# Side-chain changes in a nanobody designed against a Rotaria DUF4476 protein

## The starting design

The starting design is a nanobody (VHH) of 118 residues that takes up no reliably predicted position on its target, a DUF4476 domain-containing protein from Rotaria. The target sequence may be a single domain of that protein.

Target: MNSMAFDSLVDSVNETGFSNDRVDIIKTTISAAGIVSPSQVAQLLDLIQFSDGKLEVAKWAFDYIHYYDRALYPSVVGKALPFSDAKAELNEHIRRY

Starting binder: QVQLVESGGGLVQPGGSLRLSCAASGFTFKILLANWYRQVPGQGLEWVTSIFIKGVALYADSVKGRFTVSRDNPKSTVSLQMNSLKPEDTGVYYCMAIVRRTSGGFHWGQGTQVTVSS

Modelled complex:
Amino acid sequence: MNSMAFDSLVDSVNETGFSNDRVDIIKTTISAAGIVSPSQVAQLLDLIQFSDGKLEVAKWAFDYIHYYDRALYPSVVGKALPFSDAKAELNEHIRRY
Amino acid sequence: QVQLVESGGGLVQPGGSLRLSCAASGFTFKILLANWYRQVPGQGLEWVTSIFIKGVALYADSVKGRFTVSRDNPKSTVSLQMNSLKPEDTGVYYCMAIVRRTSGGFHWGQGTQVTVSS
């Protein structure tokens, strides 16, 4: 995602109080931009309060990762997930690709 | 629940212009993010544009330079100015928003028809 779009997304998320709304804004914007980096996803996960929302976004965003960056996703994005079962579920999601 | 209402659709010739509007029904709400989508029969829903809370906008490549999204926060209104319209812009245009004073989720309008035909 270009830096202007990403900064605007972060600003919108920070103006949003409810975790569900943060997840919705993030998913919608990633879909609209059509591409996102693993490091951008990791930063966005840090703005989500709950593990379920973090995992939902992590699974959603993988479709929008450039092919050459997908190998980095478990290590970069997985570090932003707080629990081993969430990391395991992400790795299972990725394995299906 | 918040209801969004689109208006301003219609029939226009290629090269013409239309201005769509999207307003919250009833109370004034702070729009956190607003989007325009369009649907052509037989095709999926296509993202057209987004506008963020601070007024920065994103556009699909197919409309960049021709469409301008704007917001009027006091009126809780989002507008889409569509210039240099082409037949491929024909479709039902939907506004979708996330607003602060809701229980969450997306709020959609009913859609407004845009037809670009010679």
């Amino acid at each position: 995602m270009n830096s202007m779009a990403f900064d605007s997304l972060v600003d919108s998320v920070n103006e949003t109080g409810f975790s569900n709304d943060r997840v919705d804004i993030i998913k919608t914007t990633i879909s609209a931009a059509g591409i996102v980096s693993p490091s951008q996803v990791a930063q966005l996960l840090d703005l989500i309060q709950f593990s379920d929302g973090k995992l939902e976004v992590a699974k959603w965003a993988f479709d929008y990762i450039h092919y050459y960056d997908r190998a980095l996703y478990p290590s970069v994005v997985g570090k932003a997930l707080p629990f081993s079962d969430a990391k395991a579920e992400l790795n299972e999601h990725i394995r299906r690709y | 629940q918040v209801q969004l209402v689109e208006s301003g659709g219609g029939l226009v010739q290629p090269g013409g212009s239309l201005r769509l509007s999207c307003a919250a029904s009833g109370f004034t709400f702070k729009i956190l993010l607003a989007n325009w989508y369009r649907q052509v029969p037989g095709q999926g829903l296509e993202w057209v544009t987004s506008i963020f809370i601070k007024g920065v906008a994103l556009y699909a490549d197919s409309v960049k330079g021709r469409f301008t999204v704007s917001r009027d926060n006091p009126k809780s209104t989002v507008s889409l100015q569509m210039n240099s319209l082409k037949p491929e812009d024909t479709g039902v245009y939907y506004c979708m928003a996330i607003v602060r004073r809701t229980s969450g989720g997306f709020h959609w309008g009913q859609g407004t028809q845009v037809t670009v035909s010679s």

Nothing here is measured in a laboratory; structures and outcomes alike are computed. Each mutant is built on, and compared with, the best design so far, called the incumbent. All changes are in the binder, whose residues are numbered sequentially rather than by an antibody scheme.

## The CDR loops and the target helices

Ala34Gly/Phe106Lys alters CDR1 and CDR3, where the unsettled starting model allows no contacts to be assigned. The predicted interface is far better than that of the start, and the mutant becomes the incumbent. Lys106 lies against target Asp24, while Gly34 has no lasting contact. A positive side chain may suit that acidic spot, and glycine may let CDR1 settle, but the two effects cannot be separated.

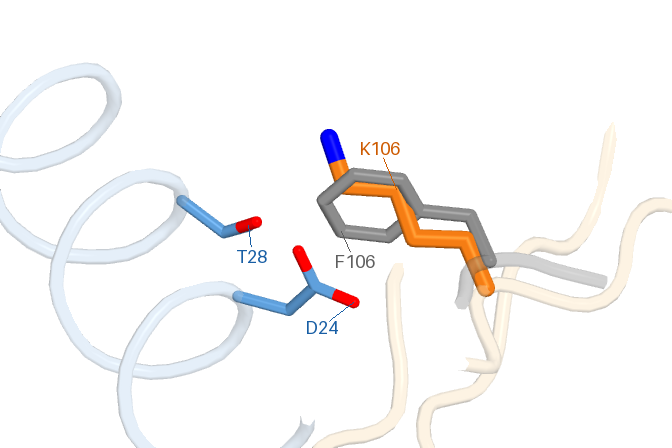
Phe106Lys beside target Asp24 and Thr28, with the old side chain in gray, the new in orange and target residues in blue. These views use one predicted model apiece and draw its polar contacts as dashes; the text follows the consensus of the predictions, so the two can differ.

Ile53Val shortens a CDR2 residue that rests on target Asp11, Ser12 and Glu15 and hydrogen-bonds to Ser12 through the backbone. Per the model, binding moves upward, and the change is kept. Valine makes the same contacts, so they do not explain the gain; the smaller branched side chain may simply sit more easily against this polar helix.

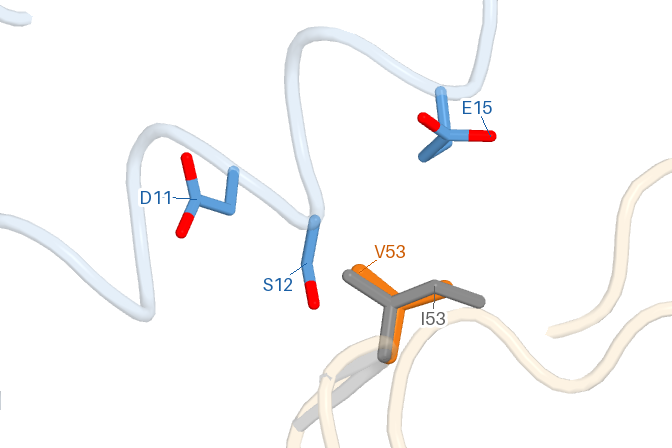
Ile53Val with target Asp11, Ser12 and Glu15.

Val56Arg/Arg101Gly replaces a CDR2 valine lying on target Met4 and Ser8 and a CDR3 arginine that grazes target Phe18 and Asp21. The binder is expected to bind more avidly, and both changes are carried forward. Arg56 keeps the valine's contacts and adds a hydrogen bond to Ser8. Gly101 has no stable partner, and Lys106 eases away from target Asp24. The new bond may help, as may shedding a little-used side chain.

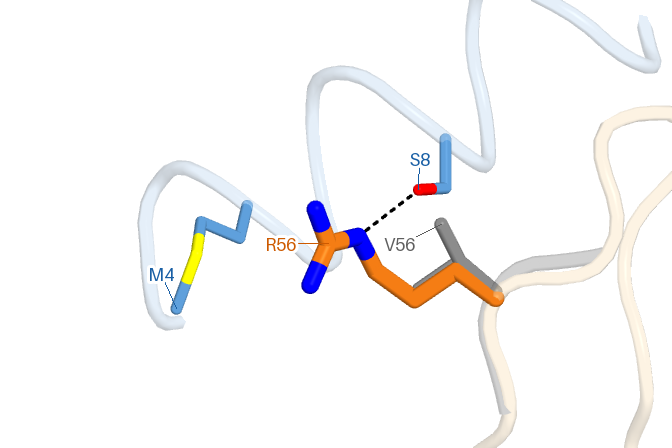
Val56Arg with target Met4 and Ser8.

Arg56Gly/Arg100Thr removes that arginine along with one in CDR3, which forms a salt bridge with target Glu15 and a hydrogen bond to its backbone. The predicted interface is likely equal to the incumbent's, and the incumbent stays. Gly56 only brushes target Ser8 and Thr100 only brushes Glu15, while Lys106 settles back on Asp24. The arginines' bonds therefore seem dispensable, perhaps because the regained contact compensates.

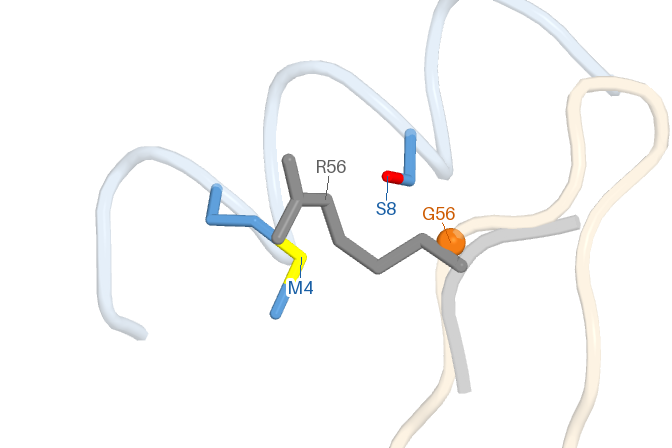
Arg56Gly with target Met4 and Ser8.

## Around target Asp24 and Thr28, and the flanking contacts

Asn35Ser/Lys106Asn changes a CDR1 residue in light contact with target Thr28 and a CDR3 residue in light contact with target Asp24. Modelled binding moves downward, and neither change is kept. Both new residues remain marginal. Binder Leu32, Leu58 and Arg100 gain contacts with target Asp21, Ala5 and Thr16, respectively, but Leu33 leaves target Ile25. Losing that hydrophobic contact, or the positive charge near Asp24, could account for the decline.

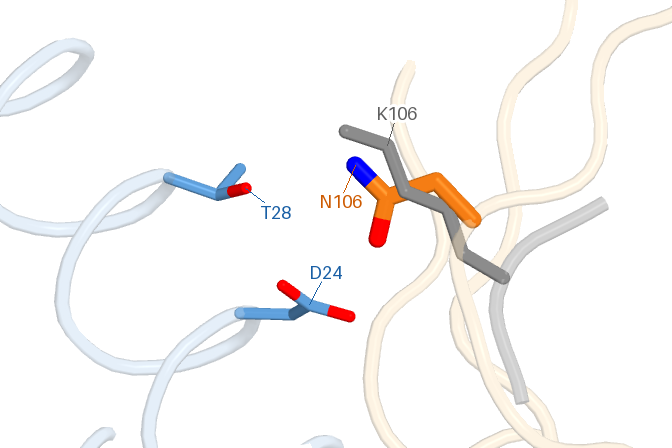
Lys106Asn with target Asp24 and Thr28.

Arg56Gly/Gly105Tyr takes away the arginine on target Met4 and Ser8 and enlarges a CDR3 glycine that skims target Asp21. The binder is predicted to bind far less avidly, so the incumbent stands. Gly56 hardly reaches target Ser8, Tyr105 hardly reaches Asp24, and binder Leu58 gains Ala5. Because Gly56 is tolerated alongside Thr100, suspicion falls on the tyrosine, which may constrain the loop while offering little contact.

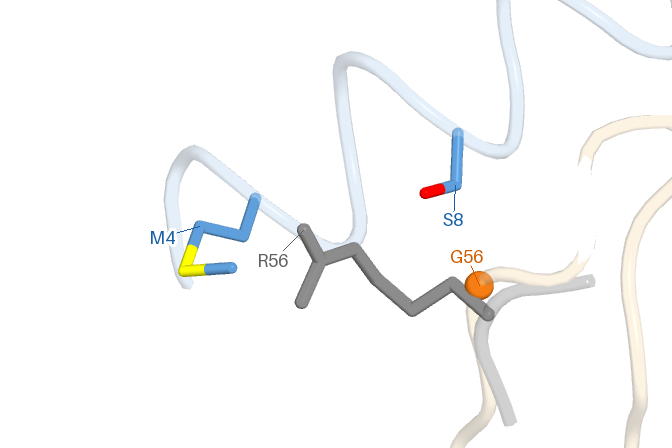
Arg56Gly with target Met4 and Ser8.

Asn35Lys alone replaces the asparagine that just reaches target Thr28. The predicted interface is far worse than the incumbent's, and the change is dropped. The model no longer places the binder with any certainty. A long, charged side chain probably does not fit here, however little the asparagine itself touches.

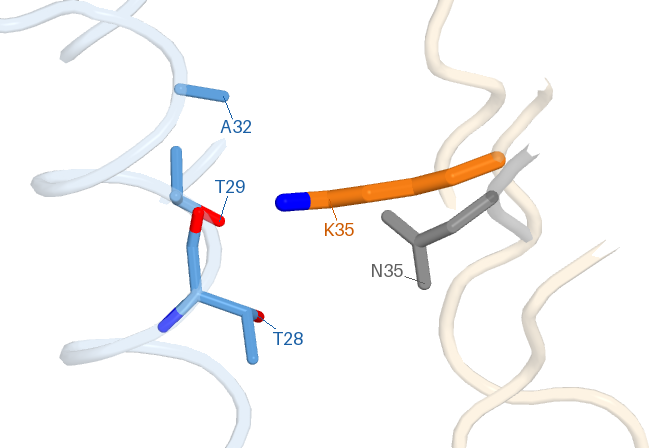
Asn35Lys with target Thr28, Thr29 and Ala32.

Ile98Pro changes a CDR3 residue seated against target Asp21, Asp24 and Ile25. Per the model, binding moves sharply downward, and isoleucine is retained. No dependable binding position emerges. Proline reaches less far and restricts the backbone, so it may both remove the hydrophobic contact with Ile25 and distort CDR3.

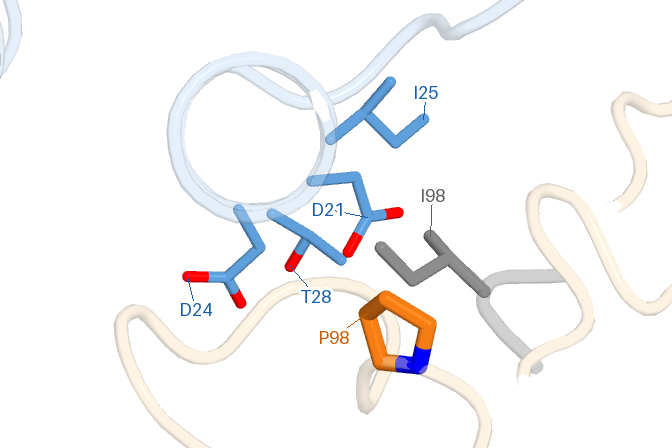
Ile98Pro with target Asp21, Asp24, Ile25 and Thr28.

Arg56Tyr/Arg100Tyr puts aromatic rings in place of the arginines bonded to target Ser8 and Glu15. The binder is expected to bind much as before, and the incumbent is unchanged. Tyr56 covers target Met4, Ala5 and Ser8, and Tyr100 lies on target Thr16 and Phe18. Ring packing appears to be an even trade for the lost polar bonds.

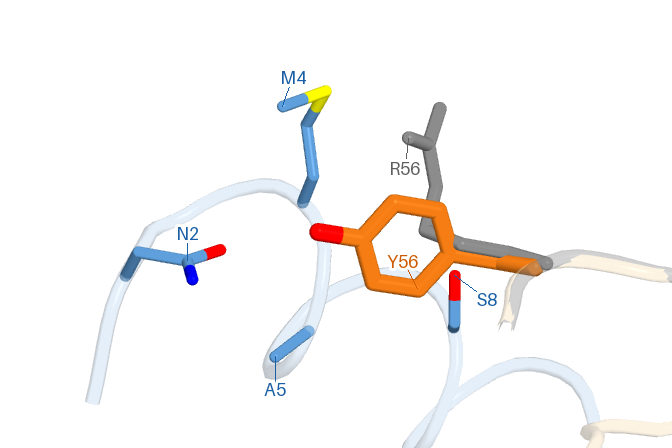
Arg56Tyr with target Asn2, Met4, Ala5 and Ser8.

## Around target Ile25 and Ser12

Ile98Leu/Gly105Pro alters the isoleucine on target Asp21, Asp24 and Ile25 and the glycine at the edge of Asp21. The predicted interface is far poorer than the incumbent's, and the pair is discarded. Leu98 trades target Asp21 for Thr28, Pro105 meets Asp21 and Asp24, and binder Leu33 loses Ile25. The added proline contacts evidently do not make up for the rearrangement, though this mutant cannot show which change is responsible.

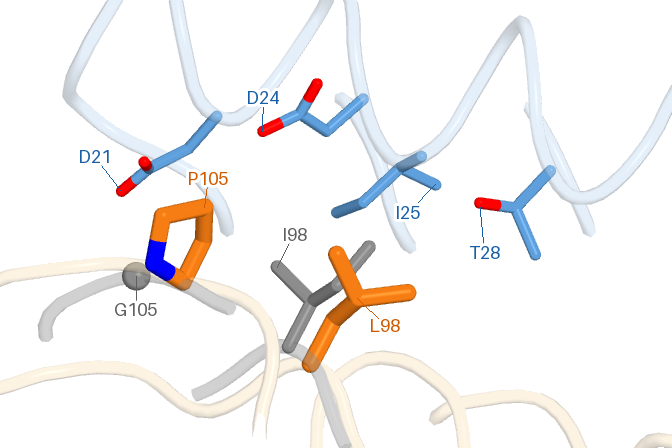
Ile98Leu/Gly105Pro with target Asp21, Asp24, Ile25 and Thr28.

Leu33Tyr/Val53Ile enlarges a CDR1 leucine on target Ile25 and Thr28 and restores isoleucine against target Asp11, Ser12 and Glu15. Modelled binding falls steeply, and neither change is adopted. Both residues keep their partners, and Tyr33 adds a hydrogen bond to target Thr29. Binder Gly105 gains a backbone bond to target Asp21 and Lys106 regains Asp24, but Leu32 loses Ile25 and Arg56 loses its bond to Ser8. The ring may displace its neighbour, compounding the return to a less favored residue at position 53.

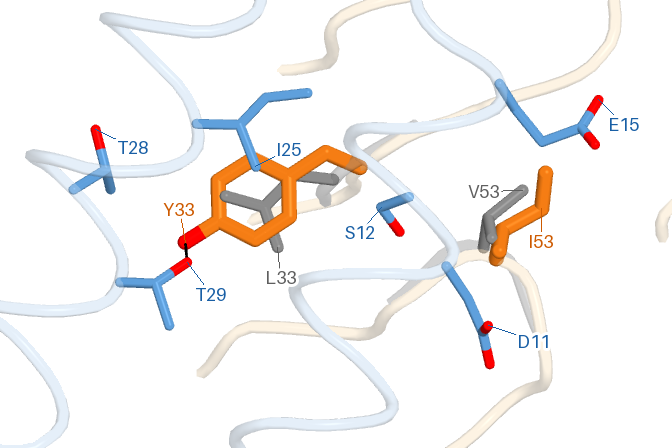
Leu33Tyr/Val53Ile with target Asp11, Ser12, Glu15, Ile25, Thr28 and Thr29.

Leu32Val/Asn35Phe replaces the asparagine near target Thr28 and a CDR1 leucine that spans target Glu15, Thr16 and Ile25, with a backbone hydrogen bond to Ser12. The binder is predicted to bind much less avidly, and the incumbent remains. Val32 keeps that bond and rests on Ser12 and Ile25, but misses Glu15 and Thr16. Phe35 occupies Thr28, which binder Leu33 gives up, and Gly105 bonds to target Asp21 through the backbone. Shorter reach at 32 and crowding at 35 are both plausible causes.

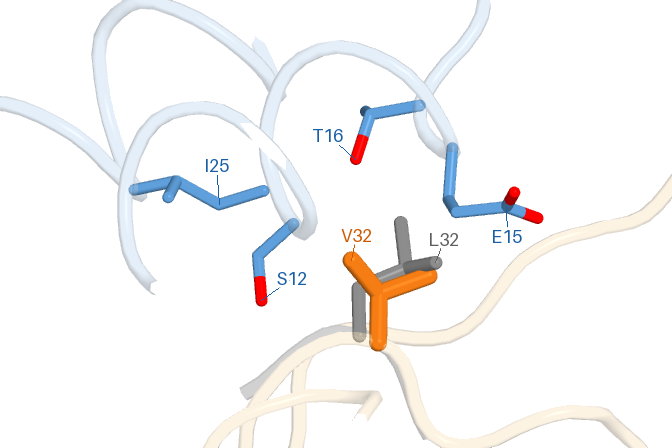
Leu32Val with target Ser12, Glu15, Thr16 and Ile25.

Ile98Leu on its own moves only the branch point of the side chain facing target Asp21, Asp24 and Ile25. The predicted interface is far worse than the incumbent's, so isoleucine stays. Leu98 loses Asp21, and the effect spreads: binder Leu32 loses target Glu15, Leu33 loses Ile25 and Val53 loses Asp11, although Leu58 gains Ala5. Isoleucine's shape seems to set how the other loops sit. This change could by itself explain the decline of Ile98Leu/Gly105Pro.

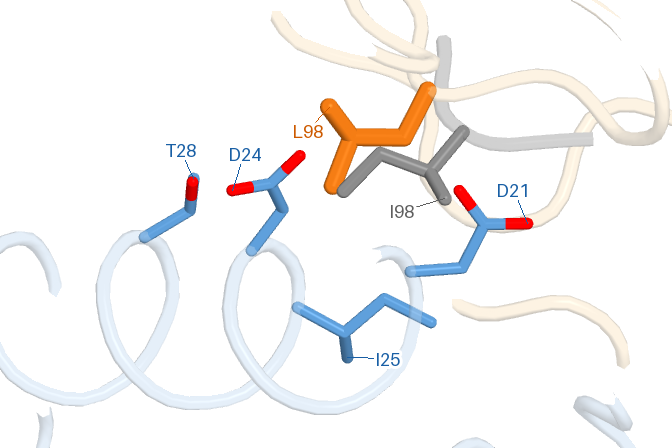
Ile98Leu with target Asp21, Asp24, Ile25 and Thr28.

## Across the face, from target Met4 to Thr29

Leu58Asp/Lys106Gly changes two peripheral residues, one in CDR2 glancing off target Ala5 and one in CDR3 glancing off target Asp24. Per the model, binding drops sharply, and both changes are rejected. The binder has no well-defined placement, so no new contacts can be read. Adding a negative charge and removing a positive one may be unfavorable against this acidic face.

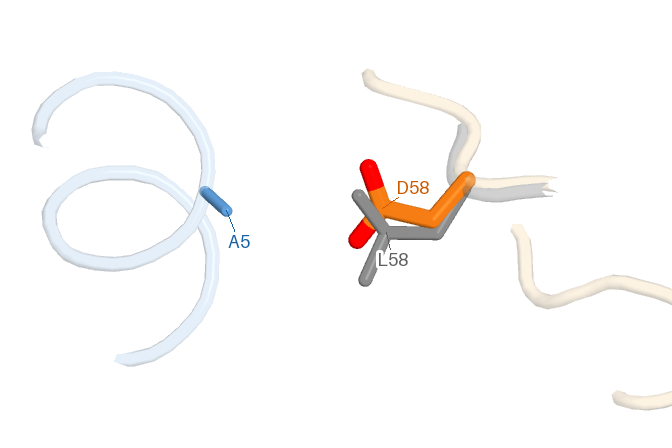
Leu58Asp near target Ala5, with the mutant laid onto the earlier design's pose.

Val53Ile/Ile98Leu alters the valine on target Asp11, Ser12 and Glu15 together with the isoleucine on target Asp21, Asp24 and Ile25. The binder is expected to bind far less avidly, and the incumbent holds. Ile53 loses Asp11 and the bond to Ser12, while Leu98 shifts from Asp21 to Thr28. Binder Leu32 loses its own Ser12 bond and Glu15, Leu33 loses Ile25, and Leu58 gains Ala5. Each residue is disfavored singly, and they show no sign of compensating for each other.

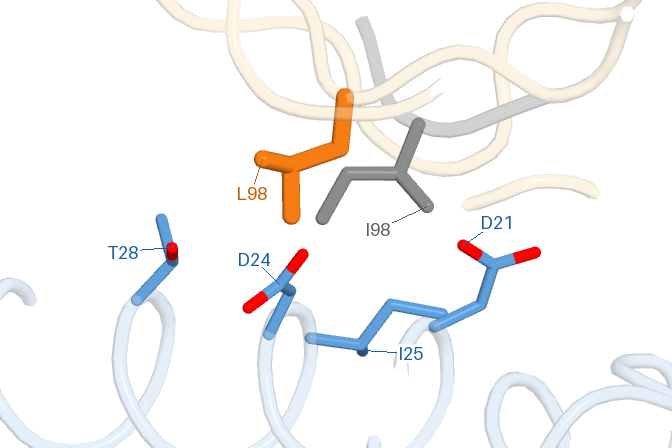
Ile98Leu with target Asp21, Asp24, Ile25 and Thr28.

Arg56Glu/Arg100Ile replaces the arginine on target Met4 and Ser8 and the one paired with target Glu15. The predicted interface is much worse than the incumbent's, and both arginines stay. Glu56 keeps only Met4, Ile100 rests on target Thr16, and binder Leu58 gains Ala5. Since other mutants lose both arginines without penalty, the incoming residues are the likelier cause. Glutamate may be repelled by the acidic helix, or isoleucine may suit position 100 poorly.

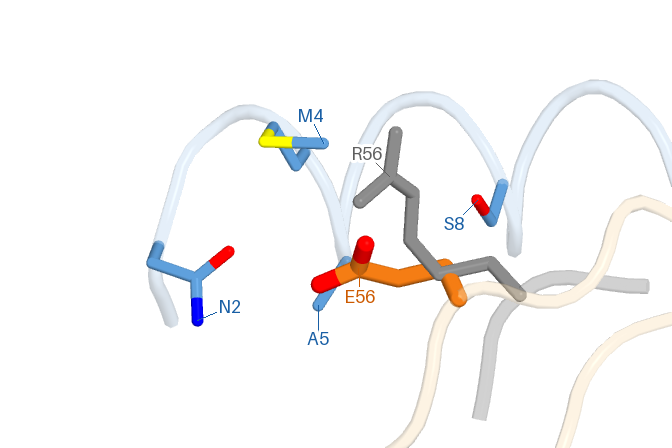
Arg56Glu with target Asn2, Met4, Ala5 and Ser8.

Leu32Pro/Arg100Leu changes the leucine spanning target Glu15, Thr16 and Ile25 and the arginine bridging to Glu15. Modelled binding moves far downward, and the pair is set aside. Pro32 retains the backbone bond to target Ser12 and lies on Ser12 and Ile25, while Leu100 meets Thr16. Neither now engages Glu15. The resemblance to Val32 suggests that position 32 needs leucine's reach, although an aliphatic residue at 100 may also contribute.

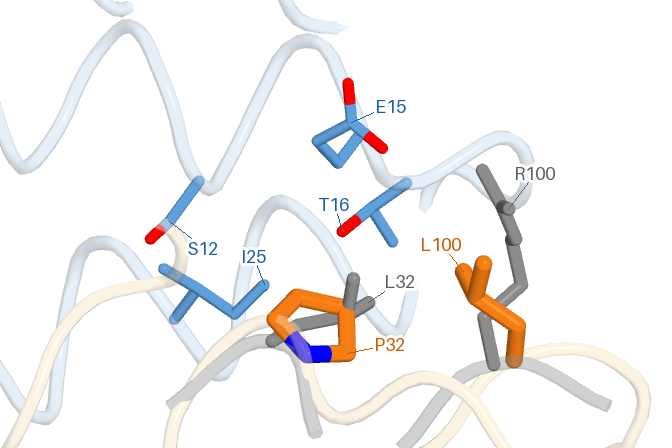
Leu32Pro/Arg100Leu with target Ser12, Glu15, Thr16 and Ile25.

Phe52Arg/Ile98Arg substitutes a CDR2 ring lying on target Ser8, Leu9 and Thr29 and the isoleucine on target Asp21, Asp24 and Ile25. The binder is predicted to bind far less avidly, and neither change is kept. The model finds no convincing arrangement for the complex. Positive charge is apparently not welcome everywhere, and here it would have to be buried against hydrophobic Leu9 and Ile25.

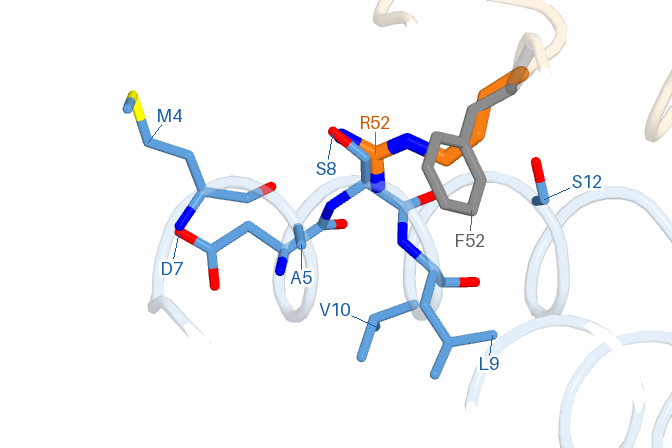
Phe52Arg near target Met4, Ser8, Leu9 and Ser12, with the mutant laid onto the earlier design's pose.

Arg56Tyr/Ile98Asn exchanges the arginine on target Met4 and Ser8 and the isoleucine on target Asp21, Asp24 and Ile25. The predicted interface is far worse than the incumbent's, which is retained. Tyr56 covers target Met4, Ala5 and Ser8 and hydrogen-bonds to Asn2, but Asn98 keeps only Ile25. Binder Leu33 loses Ile25 and Val53 loses Asp11 and its Ser12 bond, while Gly105 gains a backbone bond to Asp21. Tyr56 is tolerated alongside Tyr100, so the polar residue at 98 is the more probable cause.

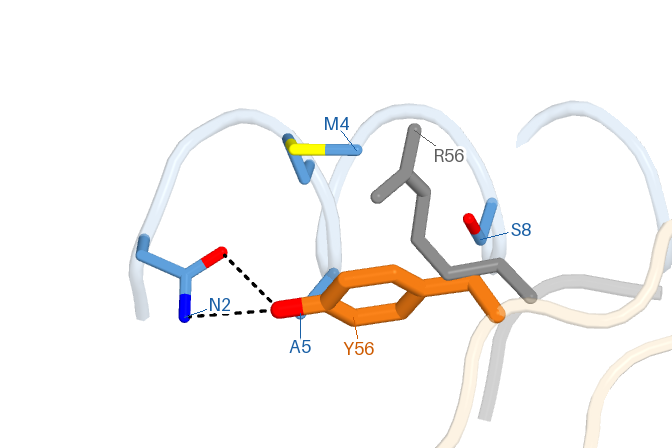
Arg56Tyr with target Asn2, Met4, Ala5 and Ser8.

## The complex as a whole

The best design carries Ala34Gly/Ile53Val/Val56Arg/Arg101Gly/Phe106Lys. Its predicted binding is far better than that of the start, and its interface is modelled with confidence.

Final binder: QVQLVESGGGLVQPGGSLRLSCAASGFTFKILLGNWYRQVPGQGLEWVTSIFVKGRALYADSVKGRFTVSRDNPKSTVSLQMNSLKPEDTGVYYCMAIVRGTSGGKHWGQGTQVTVSS

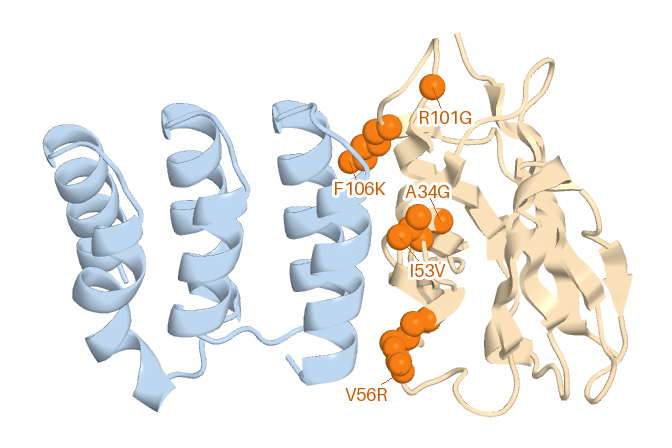
The whole final complex, with the target in pale blue, the binder in pale orange and the side chains that differ from the start as orange spheres.

## What the target wants from a binder

The predictions favor a closely fitted hydrophobic centre on the target's helical face. Binder Ile98, Leu32 and Leu33 converge on target Ile25, Phe52 covers target Leu9, and framework Trp47 rests on target Ala32. The evidence is strongest for isoleucine at 98, where even leucine is strongly disfavored. The leucines at 32 and 33 and the ring at 52 also look worth keeping, though they are changed only in pairs with other residues. At 53, valine is preferred to isoleucine, and both Val53 and Leu32 make backbone hydrogen bonds to target Ser12.

Around this centre, the modelled design meets acidic residues with basic ones. Binder Lys30 and Arg100 pair with target Glu15, Lys54 pairs with target Asp11, and Lys106 lies near target Asp24; the lysines at 30 and 54 are untested. Positions 56 and 100 allow some latitude, since Gly56 with Thr100, or tyrosine at both, performs about as well as the arginines.

The predictions argue against lysine at 35 and any of the tested replacements at 98. Less directly, they disfavor an aromatic ring at 35, loss of glycine at 105, acidic residues at 56 or 58, and aliphatic residues at 100. Above all, they disfavor gaining new contacts at the expense of the packing around target Ile25.